Researcher: The target is a T9SS type A sorting domain-containing protein from an uncultured Chryseobacterium species.

Target sequence: MRRTILATNDVKADADNWVIYPNPSSAGEKLYIKTKNSRNLTVTVSDMSGRVIEKPSLSEEGNGTLRINHHLEKGVYMLQVSDGKESKSSKLIIK

Starting nanobody, numbered sequentially: QVQLQESGGGLVQAGGSLRLSCAASGNISSIFYMGWYRQAPGKEREFVAAIFWDGDREYADSVKGRFTISRDNAKNTVYLQMNSLKPEDTAVYYCASGNQEYWGQGTQVTVSS

The predicted pose of the binder on its target:
């Protein structure tokens, strides 16, 4: 497709199907995902170089809320959430 | 892009009340979460309250029963009603959205004894 008018960000609607909170979070503070669809979610935590640090388990808390059972130290991480079809990353700050 | 603007901060005596507002503009169709955080002098920014797309609400333990978060979808505005204020509630209050990618500039709340 050459020299056509391209629509930018045409698929930006509904980009967020989950939110991670609190963020920033204190070490030892409980960390959660609030999601519209909780089936088959997995979480991978990486450092800023892309090295996988942890794949924490998730515990259901009800009403679309999952606790991320992590053991992270203070730092800045990338947290990738996947439902098997889509995968998205967010910066996570542990203080 | 989402822009957030807080308002409603000020000076109030202990036991008093304030209502903060966070108005959202820009690509507001992407707003599924609104949260309040605060930062007191010499302390780290901490969570206060959040409201989610389904109307669910969460509060930090230190403010439960005193603060209420609410939303007016027609105005794309989230409110934080703060009652029974204490000197330890003194802080700059920030609203956040988009997995905490978007932040307002902050509004100062000062509670005098």
């Amino acid at each position: 497709m050459r020299r056509t008018i391209l629509a930018t960000n045409d698929v930006k609607a509904d980009a967020d199907n989950w939110v991670i909170y609190p963020n920033p979070s204190s070490a030892g503070e409980k960390l959660y995902i609030k999601t519209k669809n909780s089936r088959n979610l997995t979480v991978t935590v990486s450092d800023m170089s892309g090295r996988v640090i942890e794949k924490p388990s998730l515990s259901e808390e009800g009403n679309g809320t999952l606790r991320i059972n992590h053991h992270l130290e203070k730092g800045v991480y990338m947290l990738q959430v996947s439902d098997g079809k889509e995968s998205k990353s967010s910066k996570l700050i542990i203080k | 892009q989402v822009q957030l603007q807080e308002s409603g901060g000020g000076l109030v005596q202990a036991g008093g009340s304030l209502r903060l507002s966070c108005a959202a503009s820009g690509n507001i169709s992407s707003i599924f979460y609104m949260g309040w955080y605060r930062q007191a002098p010499g302390k780290e920014r901490e969570f206060v309250a959040a409201i989610f797309w389904d109307g669910d609400r969460e509060y930090a333990d230190s403010v439960k029963g005193r603060f209420t978060i609410s939303r007016d979808n027609a105005k794309n505005t989230v409110y934080l009603q703060m009652n029974s204020l204490k000197p330890e509630d003194t802080a700059v209050y920030y609203c956040a959205s988009g997995n905490q990618e978007y932040w307002g500039q902050g509004t100062q709340v000062t509670v005098s004894s």

Modeller: The structures and binding effects here are all computed predictions, with no experimental measurements behind them.

Researcher: The binder's Gln100, in CDR3, touches the target's Asn23. Does proline in its place make the binder stickier?

Modeller: No, it is predicted to be less sticky. Proline still meets Asn23, and the backbone of binder Asn99 gains a hydrogen bond to that residue. The contacts don't explain the loss, though proline may constrain the loop awkwardly.

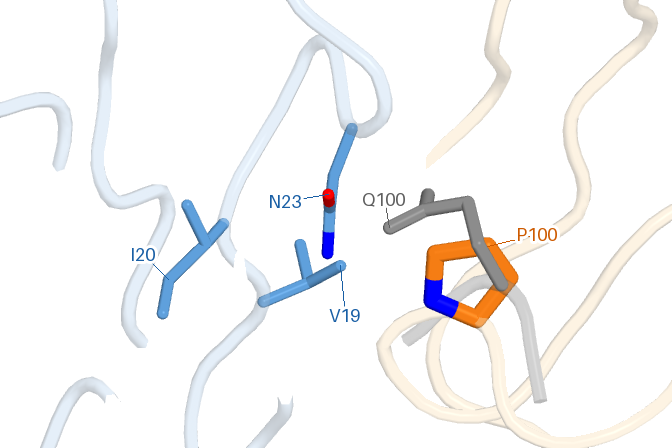
Proline in place of Gln100 near target Val19, Ile20 and Asn23, with the old side chain gray, the new one orange and target residues blue. In every panel, a dashed line is a polar contact in that particular model; only those that persist from model to model count as bonds in the text.

Researcher: The binder's Phe32, in CDR1, lies against target Asp14, Asp16 and Lys36. Would you expect leucine there, together with proline at 100, to destabilise the starting complex?

Modeller: Yes, it is likely destabilised. The binder shifts, leucine trades Asp14 for target Val19, and binder Phe52 loses touch with that valine. Proline is unfavorable alone, so leucine's share is unclear.

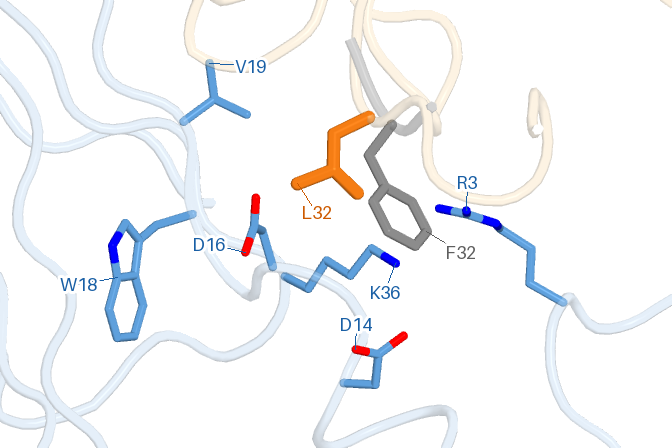
Leucine in place of Phe32, with target Asp14, Asp16, Val19 and Lys36.

Researcher: The binder's Phe52, in CDR2, rests against target Val19, Tyr21 and Lys34. How would you describe the impact of glutamine there?

Modeller: Strongly negative, most likely. No reliable binding arrangement emerges. A flexible amide is probably a poor substitute for a nonpolar ring among a valine, a tyrosine and a lysine's hydrocarbon stem.

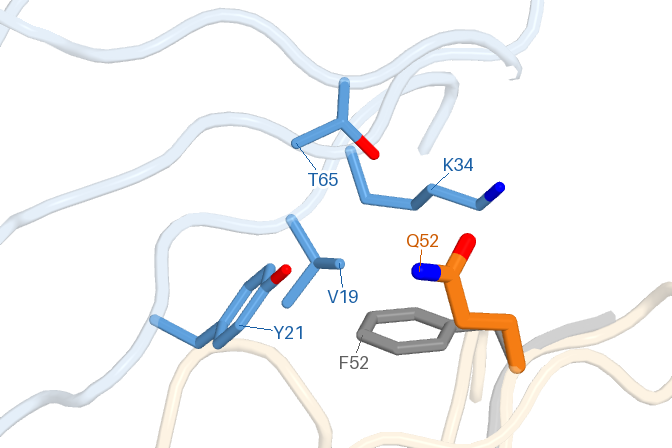
Glutamine in place of Phe52, overlaid on the earlier pose beside target Val19, Tyr21 and Lys34.

Researcher: In CDR3, Asn99 hydrogen-bonds to the backbone of target Trp18 and Ile20 and touches Val19. Does glycine in its place make the binder stickier?

Modeller: No, far less sticky by prediction, and its placement becomes uncertain. Glycine has no side chain to offer the target's backbone, and it may also loosen the loop.

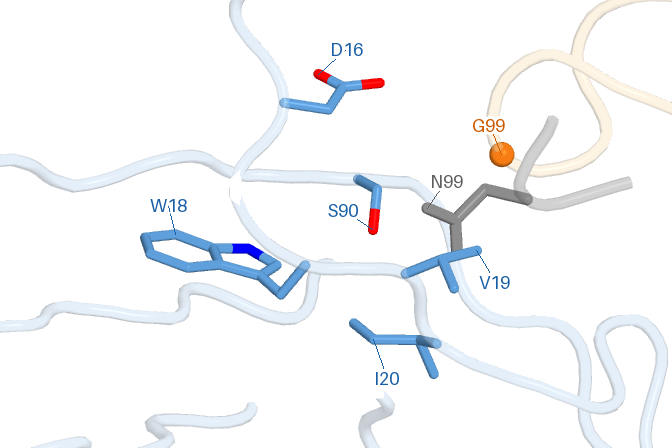
Glycine in place of Asn99, with target Trp18, Val19 and Ile20.

Researcher: Take aspartate in place of Phe32, by the target's Asp14, Asp16 and Lys36, plus tyrosine in place of CDR2's Glu58, which touches target Tyr21. Would you expect a destabilised complex?

Modeller: No, stability likely stays about the same. Aspartate forms a salt bridge with Lys36, and tyrosine reaches the target's Tyr21, Pro22 and Tyr32. But the binder shifts, and its framework residues Tyr37 and Glu44 lose target Asn23 and Lys95, respectively. Gains and losses may cancel. The starting nanobody remains the best design so far.

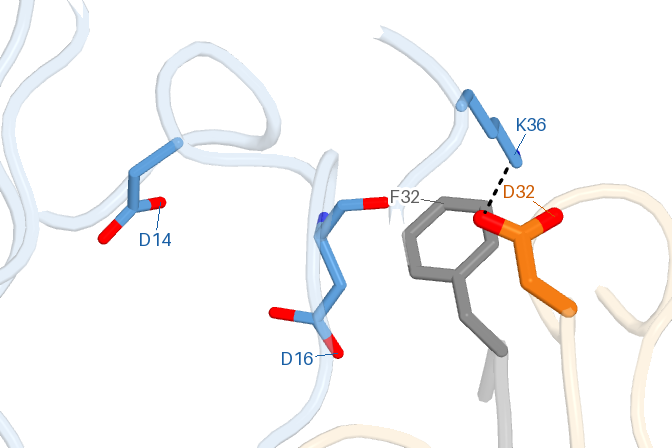
Aspartate in place of Phe32, with target Asp14, Asp16 and Lys36.

Researcher: What is the impact of methionine in place of Gln100, next to target Asn23?

Modeller: Very negative, most likely. The binder moves, and methionine touches both Asn23 and target Pro24, so more contact doesn't help. Since proline also fares poorly, this position may prefer a polar side chain.

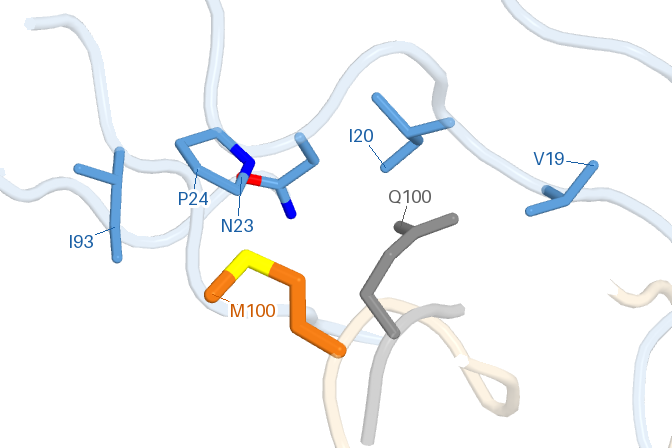
Methionine in place of Gln100, near target Asn23 and Pro24.

Researcher: The binder's Tyr33, in CDR1, leans on target Val19. Does glutamate in its place make the binder stickier?

Modeller: No, the prediction is much less sticky, with no dependable fit to the target. Burying a charge against a nonpolar valine is probably costly.

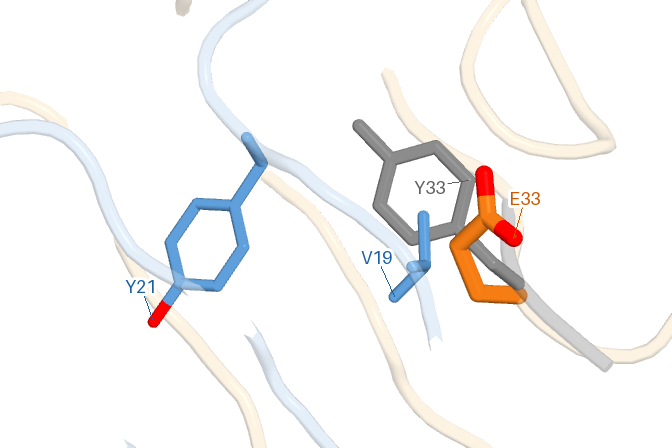
Glutamate in place of Tyr33, overlaid on the earlier pose near target Val19 and Tyr21.

Researcher: Binder Glu58 touches target Tyr21, and Gly98, in CDR3, only grazes target Asp16. Would you expect tyrosine at 58 with leucine at 98 to destabilise the complex?

Modeller: No, it is likely stabilised, and this becomes the best design so far. Tyr58 spans the target's Tyr21, Pro22 and Tyr32, while Leu98 meets Val19. As the binder shifts, its Glu46 forms a salt bridge with target Lys95, Asn99 hydrogen-bonds to Asp16, and Gln100 to the backbone of Asn23, which Tyr37 releases. Covering more nonpolar surface plausibly helps, but neither change can be credited alone.

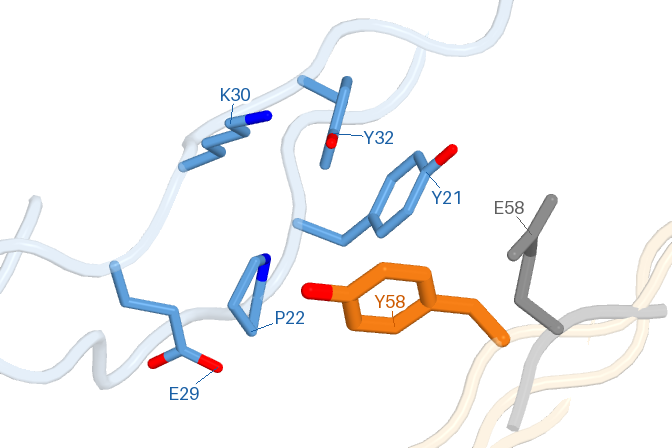
Tyrosine in place of Glu58, with target Tyr21, Pro22 and Tyr32.

Researcher: With Tyr58 and Leu98 carried forward, what is the impact of tyrosine in place of Phe52, against target Val19, Tyr21 and Lys34?

Modeller: Severely negative, most likely, and no convincing complex forms. Only a hydroxyl is added, which suggests the site lacks either room or a partner for a polar group.

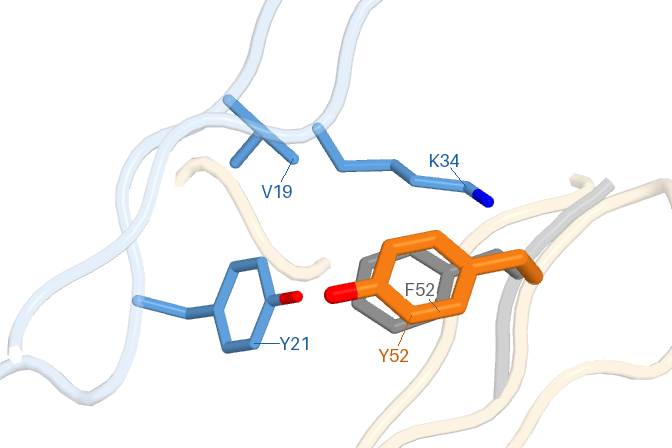
Tyrosine in place of Phe52, overlaid on the earlier pose beside target Val19, Tyr21 and Lys34.

Researcher: Binder Tyr33 and Leu98 both contact target Val19. Does leucine at 33 with isoleucine at 98 make the binder stickier?

Modeller: No, it is expected to be far less sticky. Both still reach Val19, though the binder shifts. Their branched shapes may fit poorly together, but the contacts don't show which is responsible.

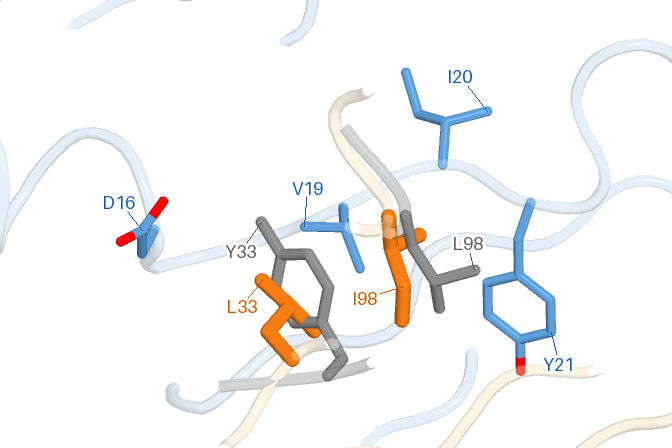
Leucine in place of Tyr33 and isoleucine in place of Leu98, around target Val19.

Researcher: Consider tyrosine in place of Phe52, by target Val19, Tyr21 and Lys34, with arginine in place of Asn99, which now hydrogen-bonds to target Asp16. Would that destabilise the complex?

Modeller: Yes, likely by a lot, leaving no trustworthy arrangement. Arginine could in principle pair with Asp16, but it doesn't rescue this mutant. Tyr52 is so damaging alone that we learn little about position 99.

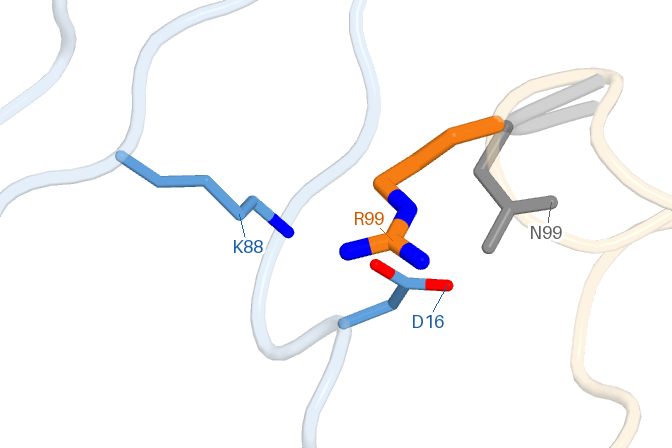
Arginine in place of Asn99, overlaid on the earlier pose near target Asp16 and Lys88.

Researcher: How would you describe the impact of histidine in place of Phe52, among the same Val19, Tyr21 and Lys34 of the target?

Modeller: Strongly negative, most likely, with the binder's position unresolved. Glutamine, tyrosine and histidine all bring polar atoms, so the site seems to need a wholly nonpolar side chain, and aromaticity isn't enough.

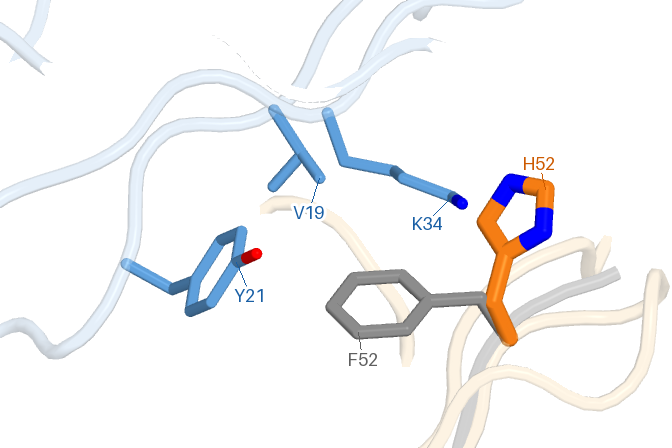
Histidine in place of Phe52, overlaid on the earlier pose beside target Val19, Tyr21 and Lys34.

Researcher: Does arginine in place of Tyr33, beside target Val19, make the binder stickier?

Modeller: No, it is predicted to be much less sticky, and it finds no clear place to bind. Given the glutamate mutant, either charge seems unwelcome by this valine.

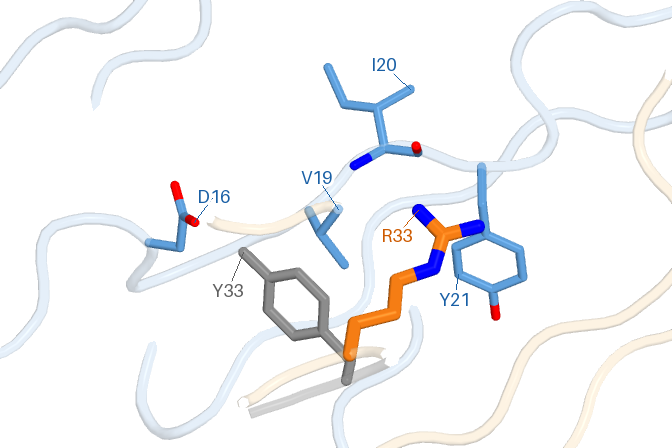
Arginine in place of Tyr33, overlaid on the earlier pose near target Asp16, Val19 and Tyr21.

Researcher: In CDR2, Trp53 covers target Lys34, Thr35 and Lys36. Would you expect isoleucine there to destabilise the complex?

Modeller: Yes, it is likely greatly destabilised, with no credible docking. Tryptophan's broad face can lie along lysine side chains, and isoleucine is probably too small to replace it.

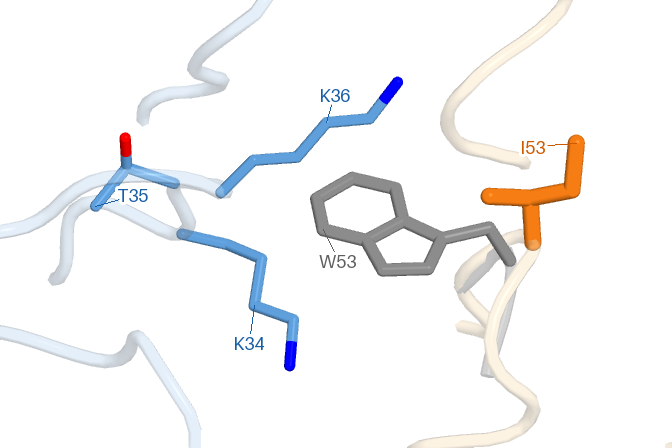
Isoleucine in place of Trp53, with target Lys34, Thr35 and Lys36.

Researcher: Its neighbor Asp54 makes a salt bridge with target Lys34 and a hydrogen bond to target Asn63. What is the impact of glutamate there?

Modeller: Negative, most likely. The salt bridge survives, but the hydrogen bond goes. The extra carbon probably puts the carboxylate where it cannot serve both partners.

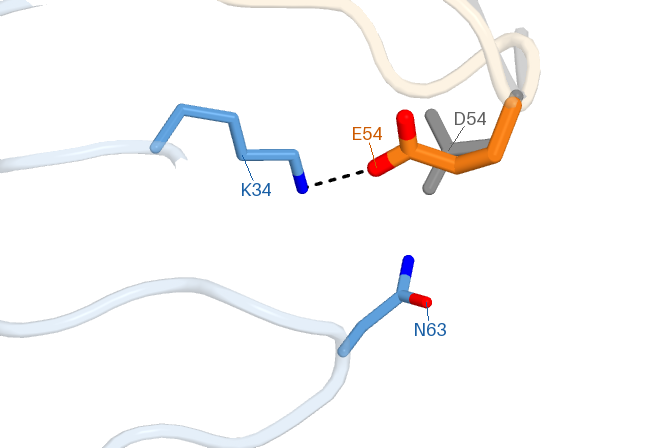
Glutamate in place of Asp54, with target Lys34 and Asn63.

Researcher: Does alanine in place of Tyr33, which rests against target Val19, make the binder stickier?

Modeller: Yes, it is predicted to be stickier, making this the best design so far. Alanine hardly reaches Val19, the binder shifts, and its Glu46 loses the salt bridge to target Lys95, so the contacts don't explain the gain. With Leu98 already on Val19, a small, uncharged residue may let the surfaces settle together.

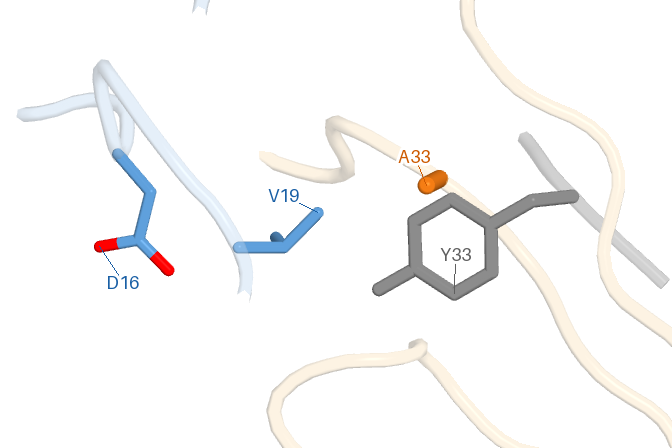
Alanine in place of Tyr33, near target Asp16 and Val19.

Researcher: With Ala33 kept, binder Phe32 touches just Lys36 on the target. Would you expect aspartate in its place to destabilise the complex?

Modeller: No, it is likely stabilised, and the change is kept. The binder adjusts, and Asp32 forms a salt bridge with Lys36, which probably suits the lysine better than the ring does. The same change gives no net gain when paired with Tyr58 in the starting nanobody, so its value may depend on its neighbors.

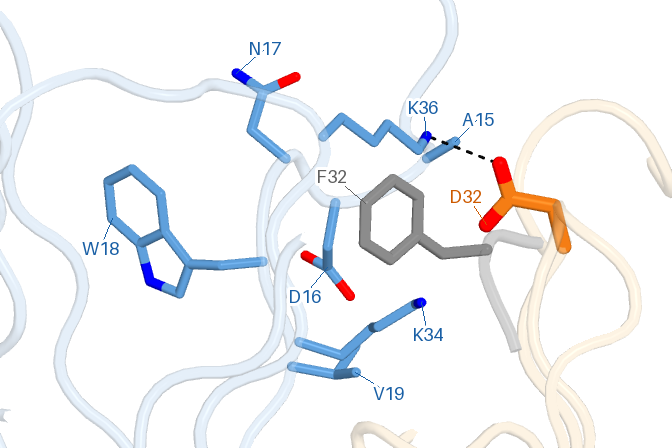
Aspartate in place of Phe32, with target Asp16, Lys34 and Lys36.

Researcher: Which design is best overall?

Modeller: The one with Asp32, Ala33, Tyr58 and Leu98. It is predicted to bind far better than the start, with a confidently modelled interface.

Its sequence: QVQLQESGGGLVQAGGSLRLSCAASGNISSIDAMGWYRQAPGKEREFVAAIFWDGDRYYADSVKGRFTISRDNAKNTVYLQMNSLKPEDTAVYYCASLNQEYWGQGTQVTVSS

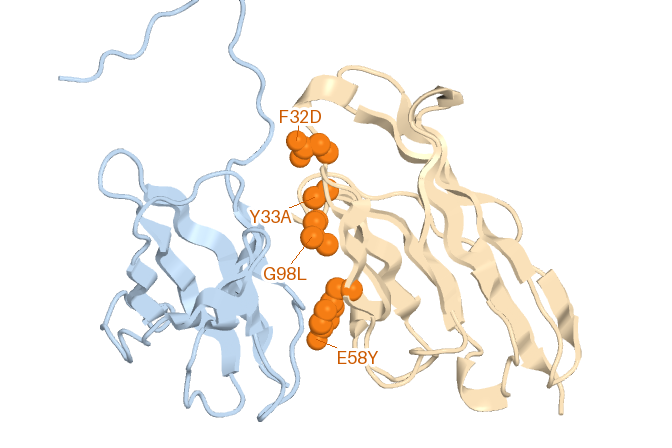
The whole final complex, with the target pale blue, the binder pale orange and the side chains that differ from the start as orange spheres.

Researcher: What does this target want from a binder?

Modeller: The predictions favor nonpolar cover for the target's Val19, Tyr21, Pro22 and Tyr32. The binder supplies it through Phe52, Phe47, and the pair Tyr58 and Leu98, with a small alanine at 33.

For target Lys34 and Lys36, they favor the broad ring of Trp53 flanked by short acidic side chains. Binder Asp32 pairs with Lys36, while Asp54 and Asp56 each engage Lys34 and target Asn63. In CDR3, they favor the amides Asn99 and Gln100, hydrogen-bonded to target Asp16 and the backbone of Asn23.

They argue against polar groups at binder position 52, charge at 33, a smaller aliphatic residue at 53, a longer acid at 54, glycine at 99, and proline or methionine at 100. Even similar nonpolar residues need care around target Val19, where leucine at 33 with isoleucine at 98 keeps the contacts yet is predicted to bind far worse.